Side-chain swaps in an antibody Fv modelled against a Fis family transcriptional regulator

The starting design was an antibody Fv docked against a Fis family transcriptional regulator from Alteromonadales.

Target sequence: MRKTDKKLDNNIRKILNEVCETALSQVEGFIWLTHQVSYDNFPETLYIMCAFEFNNDLDEAKRLKKDKLISDLICKKLAHINIKIKADKQVGFDTQQNCDSQNNGNWLQRLKLKR

Starting design: VH: DVQLQESGPSLVKPSQTLSLTCSVTGDSVNSSSYSWIRKFPGNRLEYMGYVFLFEFVVYNPSLKSRISITRDTSKNQYYLDLNSVTTEDTATYYCANENKGYWGQGTLVTVSA VL: DIVLTQSPATLSVTPGNSVSLSCRASQSISFRLHWYQQKSHESPRLLIKFISQLHSGIPSRFSGSGSGTDFTLSINSVETEDFGMYFCQQTRKMPQTFGGGTKLEIK

The two are predicted to dock like this:
Amino acid sequence: MRKTDKKLDNNIRKILNEVCETALSQVEGFIWLTHQVSYDNFPETLYIMCAFEFNNDLDEAKRLKKDKLISDLICKKLAHINIKIKADKQVGFDTQQNCDSQNNGNWLQRLKLKR
Amino acid sequence: DVQLQESGPSLVKPSQTLSLTCSVTGDSVNSSSYSWIRKFPGNRLEYMGYVFLFEFVVYNPSLKSRISITRDTSKNQYYLDLNSVTTEDTATYYCANENKGYWGQGTLVTVSA
Amino acid sequence: DIVLTQSPATLSVTPGNSVSLSCRASQSISFRLHWYQQKSHESPRLLIKFISQLHSGIPSRFSGSGSGTDFTLSINSVETEDFGMYFCQQTRKMPQTFGGGTKLEIK
Repeated sequence: MRKTDKKLDNNIRKILNEVCETALSQVEGFIWLTHQVSYDNFPETLYIMCAFEFNNDLDEAKRLKKDKLISDLICKKLAHINIKIKADKQVGFDTQQNCDSQNNGNWLQRLKLKR
Repeated sequence: DVQLQESGPSLVKPSQTLSLTCSVTGDSVNSSSYSWIRKFPGNRLEYMGYVFLFEFVVYNPSLKSRISITRDTSKNQYYLDLNSVTTEDTATYYCANENKGYWGQGTLVTVSA
Repeated sequence: DIVLTQSPATLSVTPGNSVSLSCRASQSISFRLHWYQQKSHESPRLLIKFISQLHSGIPSRFSGSGSGTDFTLSINSVETEDFGMYFCQQTRKMPQTFGGGTKLEIK
């Protein structure tokens, strides 16, 4: 990873941690988010995955448009550092319940399969 | 079989940084969330924060200005740093994997001049 | 922060009798209430997750109930190994908080 890619990645992580803190305070059942990226084809390879604890939490969040609240906030904050993403393709949602049942709770394994 | 073990100094002077290590066996420290919790004299428990995938962290807001939680996946360890300690930080410190219900044995840290 | 109030602070019981321990939240915590036991010189032990889900290896004499703001841990036919501290914890909102504890002691 180049030095400029490391700086960019650190800036993205800082922004996404702010989104995570906001989502934890405002969105029932949200637990964390993370990102995946290849800087060889940036920003199209940037993918943000938002995790909820239970499937019902995610279903209710979608019904209340809280998933859109999170994705809009991600897009807005990234735009402030001149990173433009398409939320419908680059922001995803998943649950700990499914990770537990399908991957024995191993998120590293699950995230590799979601690409 | 998951085991967590705290290590670090038992005595820290006021204004210094308290630094603790949690060593994890039987699970990968980067596959789930790991937390720090402390118990004050008088049996009051306080959740301090946790670290999750790719070094994302969540802190108790009351500690956010002086707490840092990090991890080293090659050693399968995670760490607590608490800056600018006072005698009110005297407590037993636990590392934990809450999702799986595993806790370390705890380590008493006394902050005294 | 969400305050969890546990009552009574101390509960004396003769082994073989049953008890109920109360945990009340300052605001709704939905179903995100958990119970821990802590004996002297030991780490906390998870008993129950999400109000009523008994953790693996915990005896069936332990049970939990409640909703919203009012929660109860019940121990049917208390055994001598059950004496110690009991804490409730909420995980609905950060920071996660614990109750002040109930000490269960021999009468």

Residues were numbered sequentially along each chain, without an antibody numbering scheme. Heavy CDR-H2 laid hydrophobic side chains across the target strand around Trp32 and the neighboring helices. The light chain met target Phe54 and an acidic patch formed by Glu28, Glu53 and Asp57. All structures and effects described here were predicted; none was measured. Each candidate was built on the best design so far, and its swaps were kept only where stated.

(1) Light p.Met94Phe replaced a CDR-L3 methionine that had no stable contact with the target. The calculation favored the swap, and it was kept. Phe94 made no stable contact at this stage either, so the contacts left the gain unexplained.

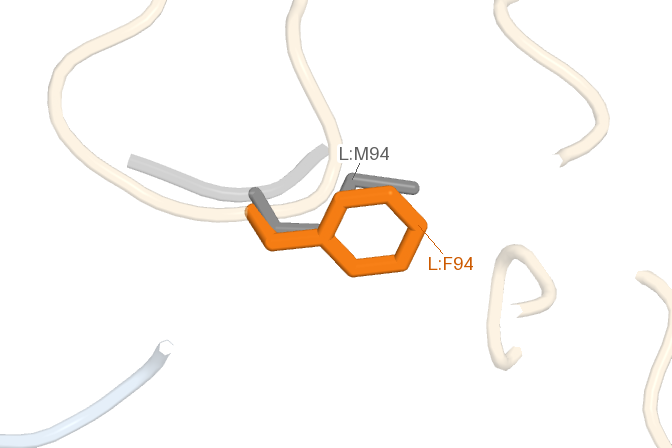
Light p.Met94Phe, with the old side chain gray and the new one orange; target residues, blue in other close-ups, were too distant to be drawn. These views use one predicted model apiece and draw its polar contacts as dashes; the text goes by what most predictions agree on, which may be fewer bonds.

(2) Heavy p.Phe54Leu altered a CDR-H2 residue that lay against target Thr34 and Leu108 and hydrogen-bonded through its backbone to Arg13. Predicted binding was essentially unchanged. Leu54 only grazed target Arg13, Thr34 and His35, suggesting that the ring's packing had contributed little.

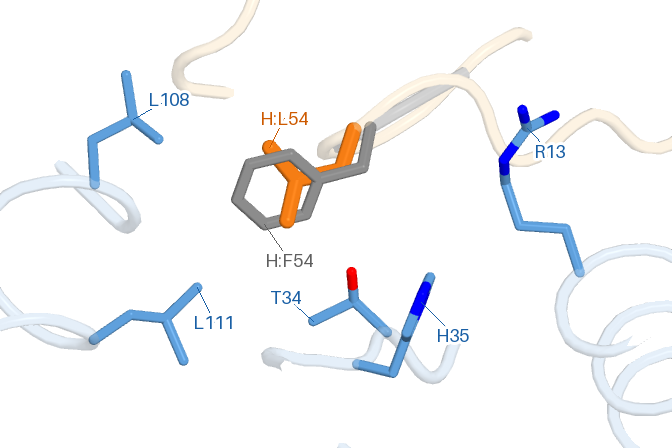
Heavy p.Phe54Leu beside target Arg13, Thr34, His35 and Leu108.

(3) Heavy p.Phe54Thr + light p.Arg32Asn changed the same phenylalanine and the CDR-L1 arginine that formed salt bridges with target Glu28, Glu53 and Asp57. This candidate was expected to be a far weaker binder. It could not be placed reliably on the target. Loss of the charge pairing was a plausible cause, although neither swap was tested alone.

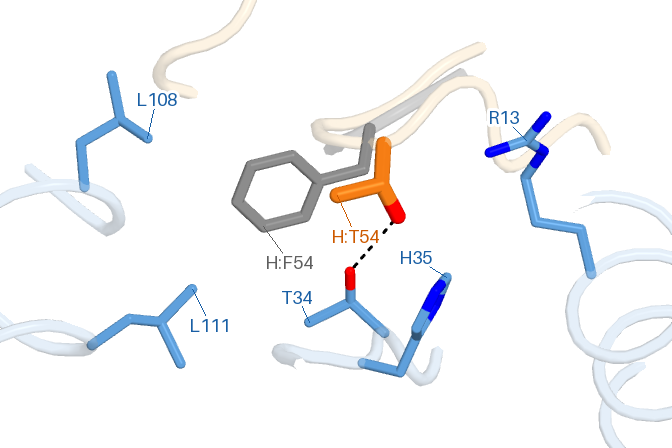
Heavy p.Phe54Thr with target Arg13, Thr34, His35 and Leu108.

(4) Light p.Phe31Leu + p.Phe50Ala removed two rings, in CDR-L1 and CDR-L2, that rested on target Phe54; the second also touched Glu53. The pair was disfavored by the calculation. Ala50 still reached target Phe54, whereas Leu31 had no lasting contact, pointing tentatively to position 31 as the costlier change.

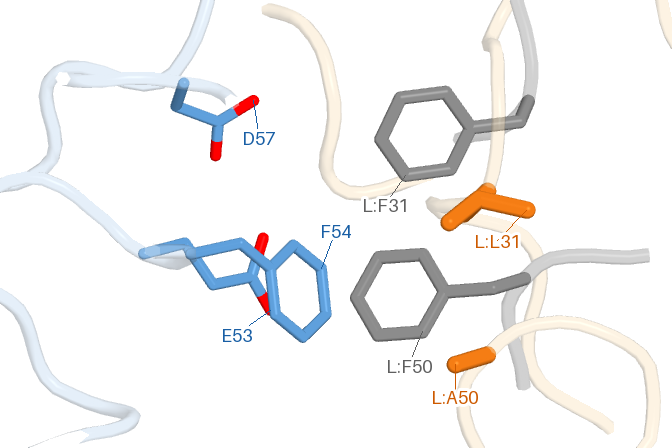
Light p.Phe31Leu + p.Phe50Ala near target Glu53, Phe54 and Asp57.

(5) Heavy p.Leu53Ser exchanged a CDR-H2 leucine nestled among target Trp32, Trp107 and Leu108. A weaker binder was expected. Ser53 held none of these contacts, and nearby heavy Phe54 and Phe56 lost their hold on target Arg13. A small polar side chain probably left this hydrophobic surface poorly covered.

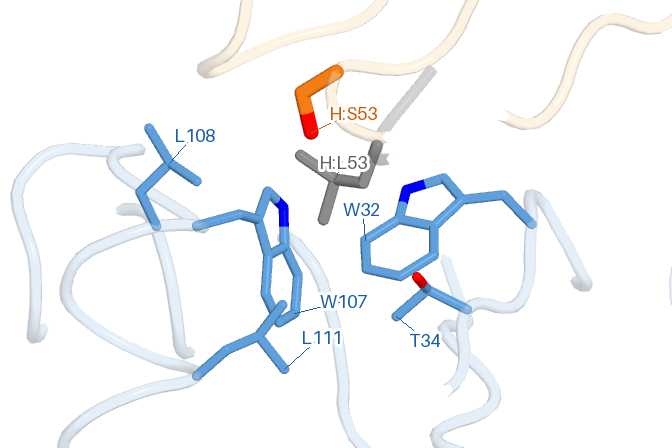
Heavy p.Leu53Ser with target Trp32, Trp107 and Leu108.

(6) Heavy p.Asn99His + light p.Phe50Thr involved a CDR-H3 asparagine without a stable partner and the ring lying against target Glu53 and Phe54. Favored by the calculation, this became the best design so far. His99 touched target Gln96 and hydrogen-bonded to Asp100, while Thr50 stayed against target Phe54. The backbone of heavy Leu53 also gained a hydrogen bond to target Thr34. Histidine's longer reach may have helped, but the swaps could not be credited separately.

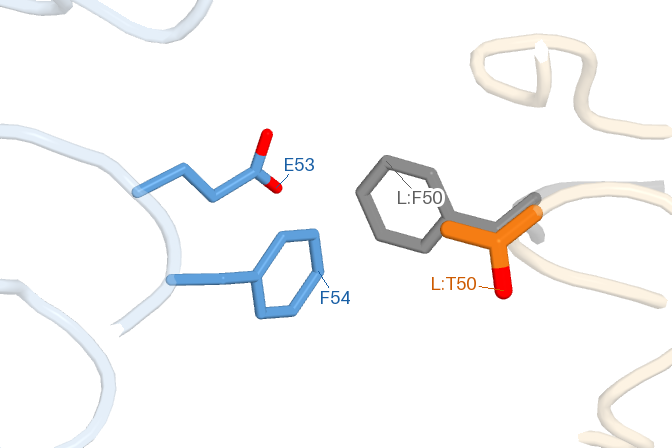
Light p.Phe50Thr beside target Glu53 and Phe54.

(7) Heavy p.Leu53Phe + light p.Ser30Thr changed the leucine that now engaged target Thr34, Trp107 and Leu108, and a CDR-L1 serine that brushed Glu28. The calculation disfavored this candidate. Phe53 met target Trp32, Thr34 and Trp107 but gave up Leu108 and the backbone hydrogen bond; Thr30 remained peripheral. The larger ring may have displaced the loop.

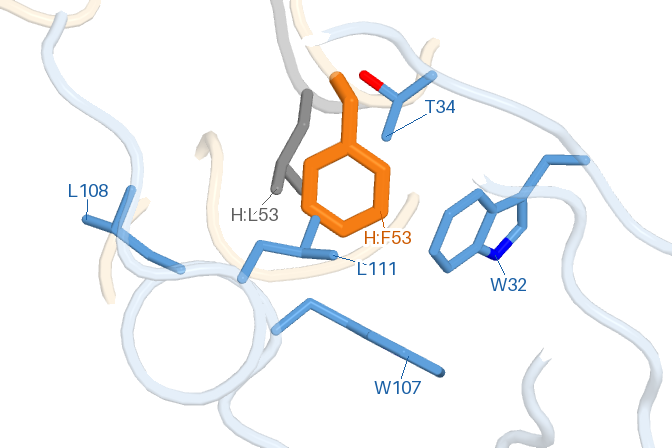
Heavy p.Leu53Phe among target Trp32, Thr34, Trp107 and Leu108.

(8) Heavy p.Ser31Met lengthened a CDR-H1 residue that touched target Asn106 and shared a backbone-to-backbone hydrogen bond with Trp107. The result was expected to be a weaker binder. Met31 retained the Asn106 contact but lost the hydrogen bond, and heavy Phe52 parted from target Trp107. A small side chain probably allowed the backbones to approach closely.

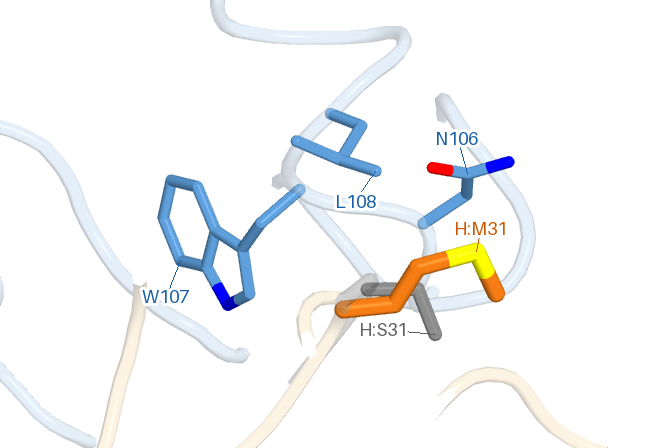
Heavy p.Ser31Met near target Asn106, Trp107 and Leu108.

(9) Heavy p.Phe56Ile replaced a CDR-H2 ring spanning a target helix (Arg13, Leu16, Asn17) and strand (Leu33, Thr34, His35). The swap was favored by the calculation and carried forward. Ile56 sat against target Leu16, Cys20, Leu33 and Thr34. Heavy Ser33 and Tyr50 now reached target Trp32, and heavy Phe52 reached target Leu33, suggesting that the compact, branched side chain let its neighbors settle closer.

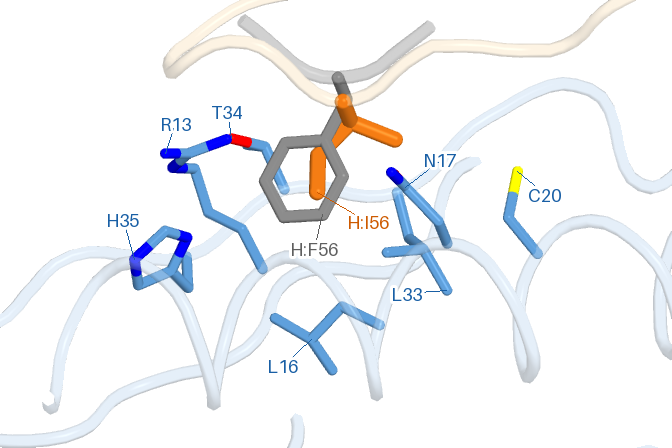
Heavy p.Phe56Ile with target Arg13, Leu16, Cys20, Leu33 and Thr34.

(10) Heavy p.Leu53Phe, this time alone, replaced the leucine lying against target Thr34, Trp107 and Leu108. The calculation disfavored it. Phe53 only skimmed Thr34 and Leu108, and the neighboring contacts gained in candidate 9 disappeared. The site appeared to accommodate leucine more readily than a rigid ring.

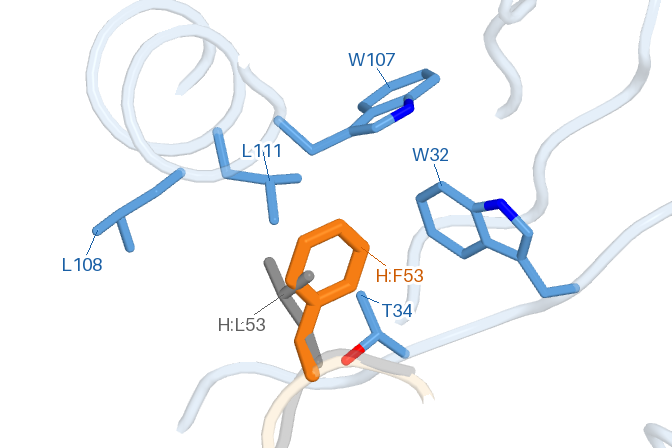
Heavy p.Leu53Phe beside target Trp32, Thr34, Trp107 and Leu108.

(11) Heavy p.Ile56Leu + light p.Phe31Trp altered the isoleucine between the target helix and strand, and the ring on target Phe54. Much weaker binding was predicted. Leu56 kept target Cys20 and Leu33 but lost Leu16 and Thr34, while Trp31 made only glancing contact with target Phe54 and Asp57. Both swaps preserved hydrophobicity, so shape probably mattered at one or both sites.

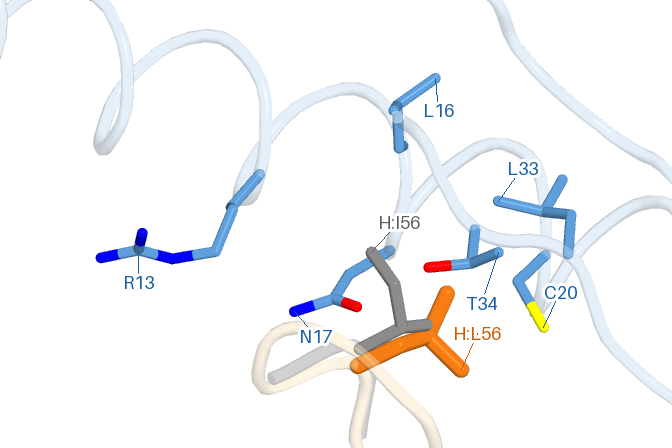
Heavy p.Ile56Leu among target Leu16, Cys20, Leu33 and Thr34.

(12) Heavy p.Ser31Leu + light p.Phe31Val changed the serine adjoining target Asn106 and Trp107, together with the ring on target Phe54. The calculation strongly disfavored the combination. Neither new residue held a stable contact, and heavy-chain packing on target Trp32 and Leu33 thinned. Releasing two separate anchors may have accounted for the size of the loss.

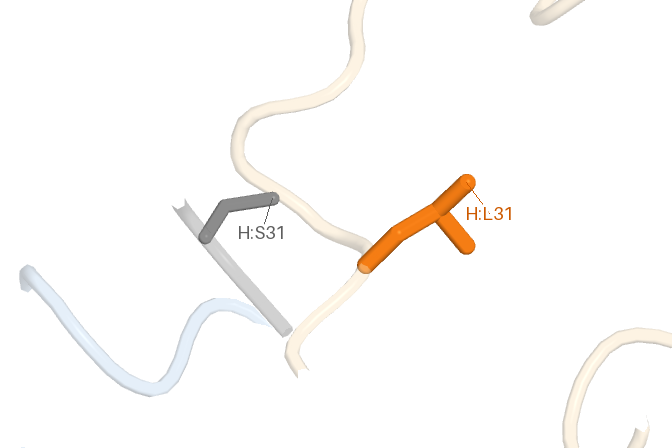
Heavy p.Ser31Leu, with the old binder overlaid on the new pose and no target residue near enough to be drawn.

(13) Heavy p.Ser33Phe + p.Val57Tyr enlarged a CDR-H1 serine touching target Trp32 and a CDR-H2 valine whose backbone hydrogen-bonded to target Asn17. A far weaker binder was expected. Tyr57 preserved that bond, but Phe33 merely brushed target Trp32 and Gln96, and heavy Phe52, Leu53 and Val58 each lost packing. Crowding by one or both rings was a likely explanation.

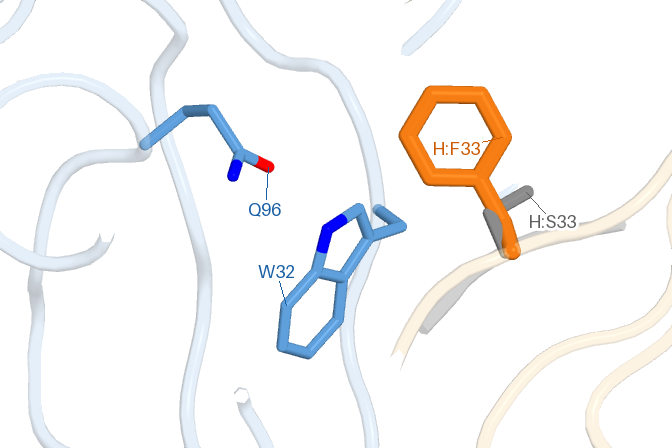
Heavy p.Ser33Phe near target Trp32 and Gln96.

(14) Heavy p.Leu53Tyr substituted the leucine that contacted target Thr34, Trp107 and Leu108. This swap was strongly disfavored by the calculation. Tyr53 lay against Thr34, Leu108 and Leu111, but lost Trp107 and the backbone hydrogen bond to Thr34. As with phenylalanine, aromatic bulk seemed to disturb the loop's seating on the target strand.

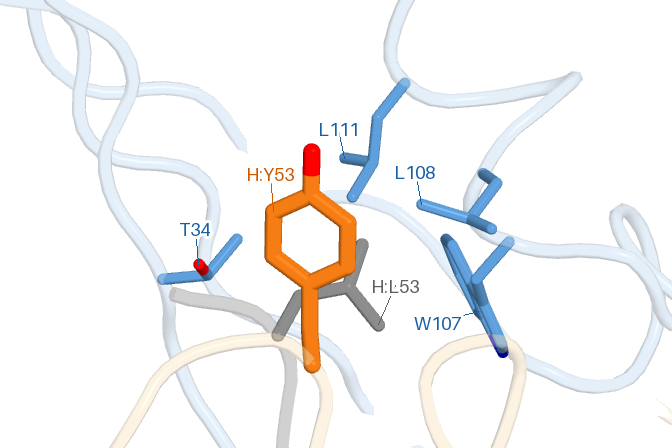
Heavy p.Leu53Tyr with target Thr34, Trp107, Leu108 and Leu111.

(15) Heavy p.Asn30Asp + light p.Arg92Glu changed a CDR-H1 residue at the edge of target Leu108 and a CDR-L3 arginine salt-bridged to target Glu28. The calculation showed no clear preference. Asp30 stayed marginal, and Glu92 still touched Glu28 despite their like charges. Either the salt bridge was worth little, or other changes, such as renewed contact between heavy Phe54 and target Leu108, offset its loss.

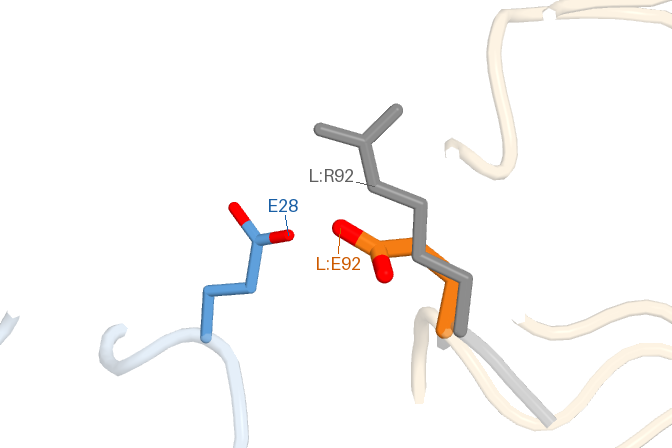
Light p.Arg92Glu beside target Glu28.

(16) Heavy p.Phe52Leu + light p.Thr50Ser shrank a CDR-H2 residue surrounded by target Trp32, Leu33, Thr34, Met49 and Trp107, and the threonine on target Phe54. The candidate was expected to bind much more weakly. Leu52 retained only Trp32, and Ser50 scarcely reached Phe54. Loss of the ring's broad packing was the likelier cause, though it was not isolated.

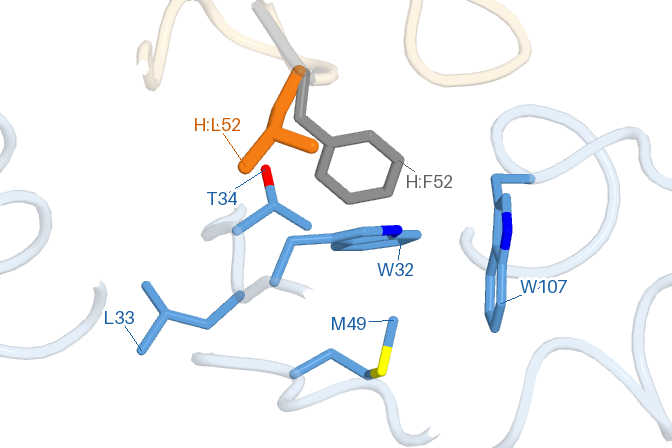
Heavy p.Phe52Leu among target Trp32, Leu33, Thr34, Met49 and Trp107.

(17) Heavy p.Phe54Ser + light p.Arg92Lys replaced the ring then resting on target Thr34 and His35, and the arginine paired with target Glu28. The calculation favored the pair, and both swaps were retained. Ser54 hydrogen-bonded to Thr34 and to the side chain and backbone of His35; Lys92 touched Glu28 without a salt bridge. Heavy Leu53 lost its backbone hydrogen bond and its contact with target Leu108. Serine plausibly suited this polar stretch of strand, although its share of the gain was not established.

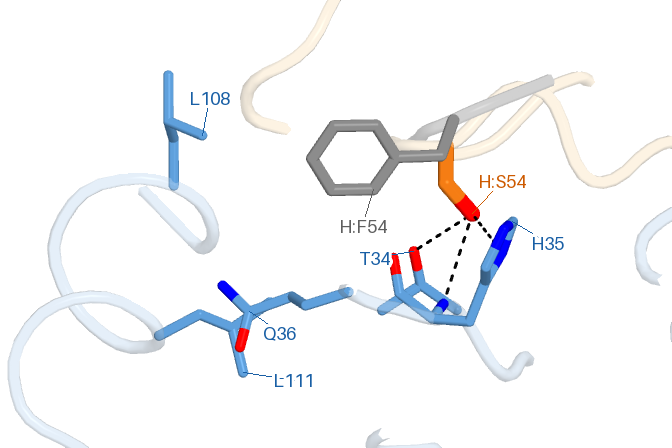
Heavy p.Phe54Ser near target Thr34, His35 and Gln36.

(18) Heavy p.Asn30Ser + light p.Arg32Ala altered the asparagine grazing target Leu108 and the arginine bridging target Glu28, Glu53 and Asp57. Binding was expected to weaken. Ser30 remained marginal, Ala32 had no stable partner, and light Phe31 came away from target Phe54. Together with candidate 3, this suggested that the acidic patch needed a positive countercharge.

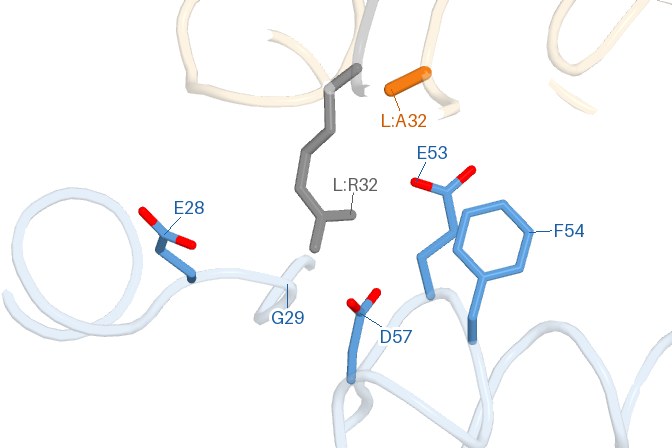
Light p.Arg32Ala with target Glu28, Glu53, Phe54 and Asp57.

Candidate 17 was the best design overall. Its interface was confidently modelled, and it was expected to be a far stronger binder than the starting design. It carried heavy p.Phe54Ser + p.Phe56Ile + p.Asn99His and light p.Phe50Thr + p.Arg92Lys + p.Met94Phe, the last of which now rested on target Leu24.

Final design: VH: DVQLQESGPSLVKPSQTLSLTCSVTGDSVNSSSYSWIRKFPGNRLEYMGYVFLSEIVVYNPSLKSRISITRDTSKNQYYLDLNSVTTEDTATYYCANEHKGYWGQGTLVTVSA VL: DIVLTQSPATLSVTPGNSVSLSCRASQSISFRLHWYQQKSHESPRLLIKTISQLHSGIPSRFSGSGSGTDFTLSINSVETEDFGMYFCQQTKKFPQTFGGGTKLEIK

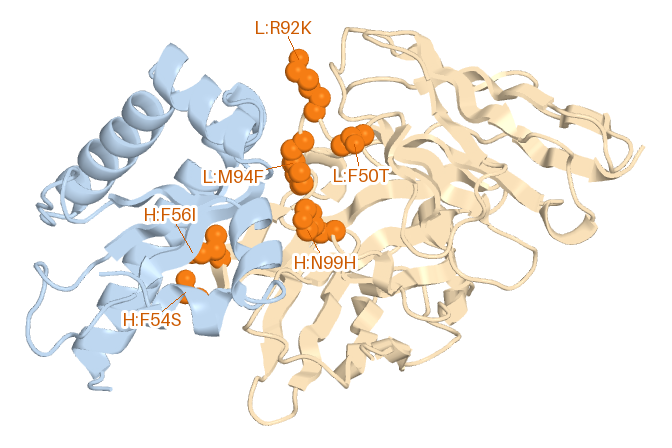
The whole final complex, with the target pale blue, the binder pale orange and side chains that differ from the start as orange spheres.

For this target, the predictions favored a closely fitted heavy CDR-H2 along the Trp32 to His35 strand: an aromatic ring at heavy 52, leucine at 53 against target Trp107, and isoleucine at 56 between strand and helix. Small residues at heavy 31 and 33 supported that fit. Serine at heavy 54, facing target Thr34 and His35, and histidine at heavy 99, facing target Gln96, were also favored, though each only within a paired swap. On the light chain, the preferred designs had arginine at 32 against the acidic patch, phenylalanine at 31 on target Phe54, and phenylalanine at 94; a ring at 50 and a salt bridge from 92 appeared dispensable. The predictions argued against serine or aromatic residues at heavy 53 and a long side chain at heavy 31. On the less direct evidence of paired swaps, they also argued against adding bulk at heavy 33 or replacing heavy Phe52, light Phe31 or light Arg32.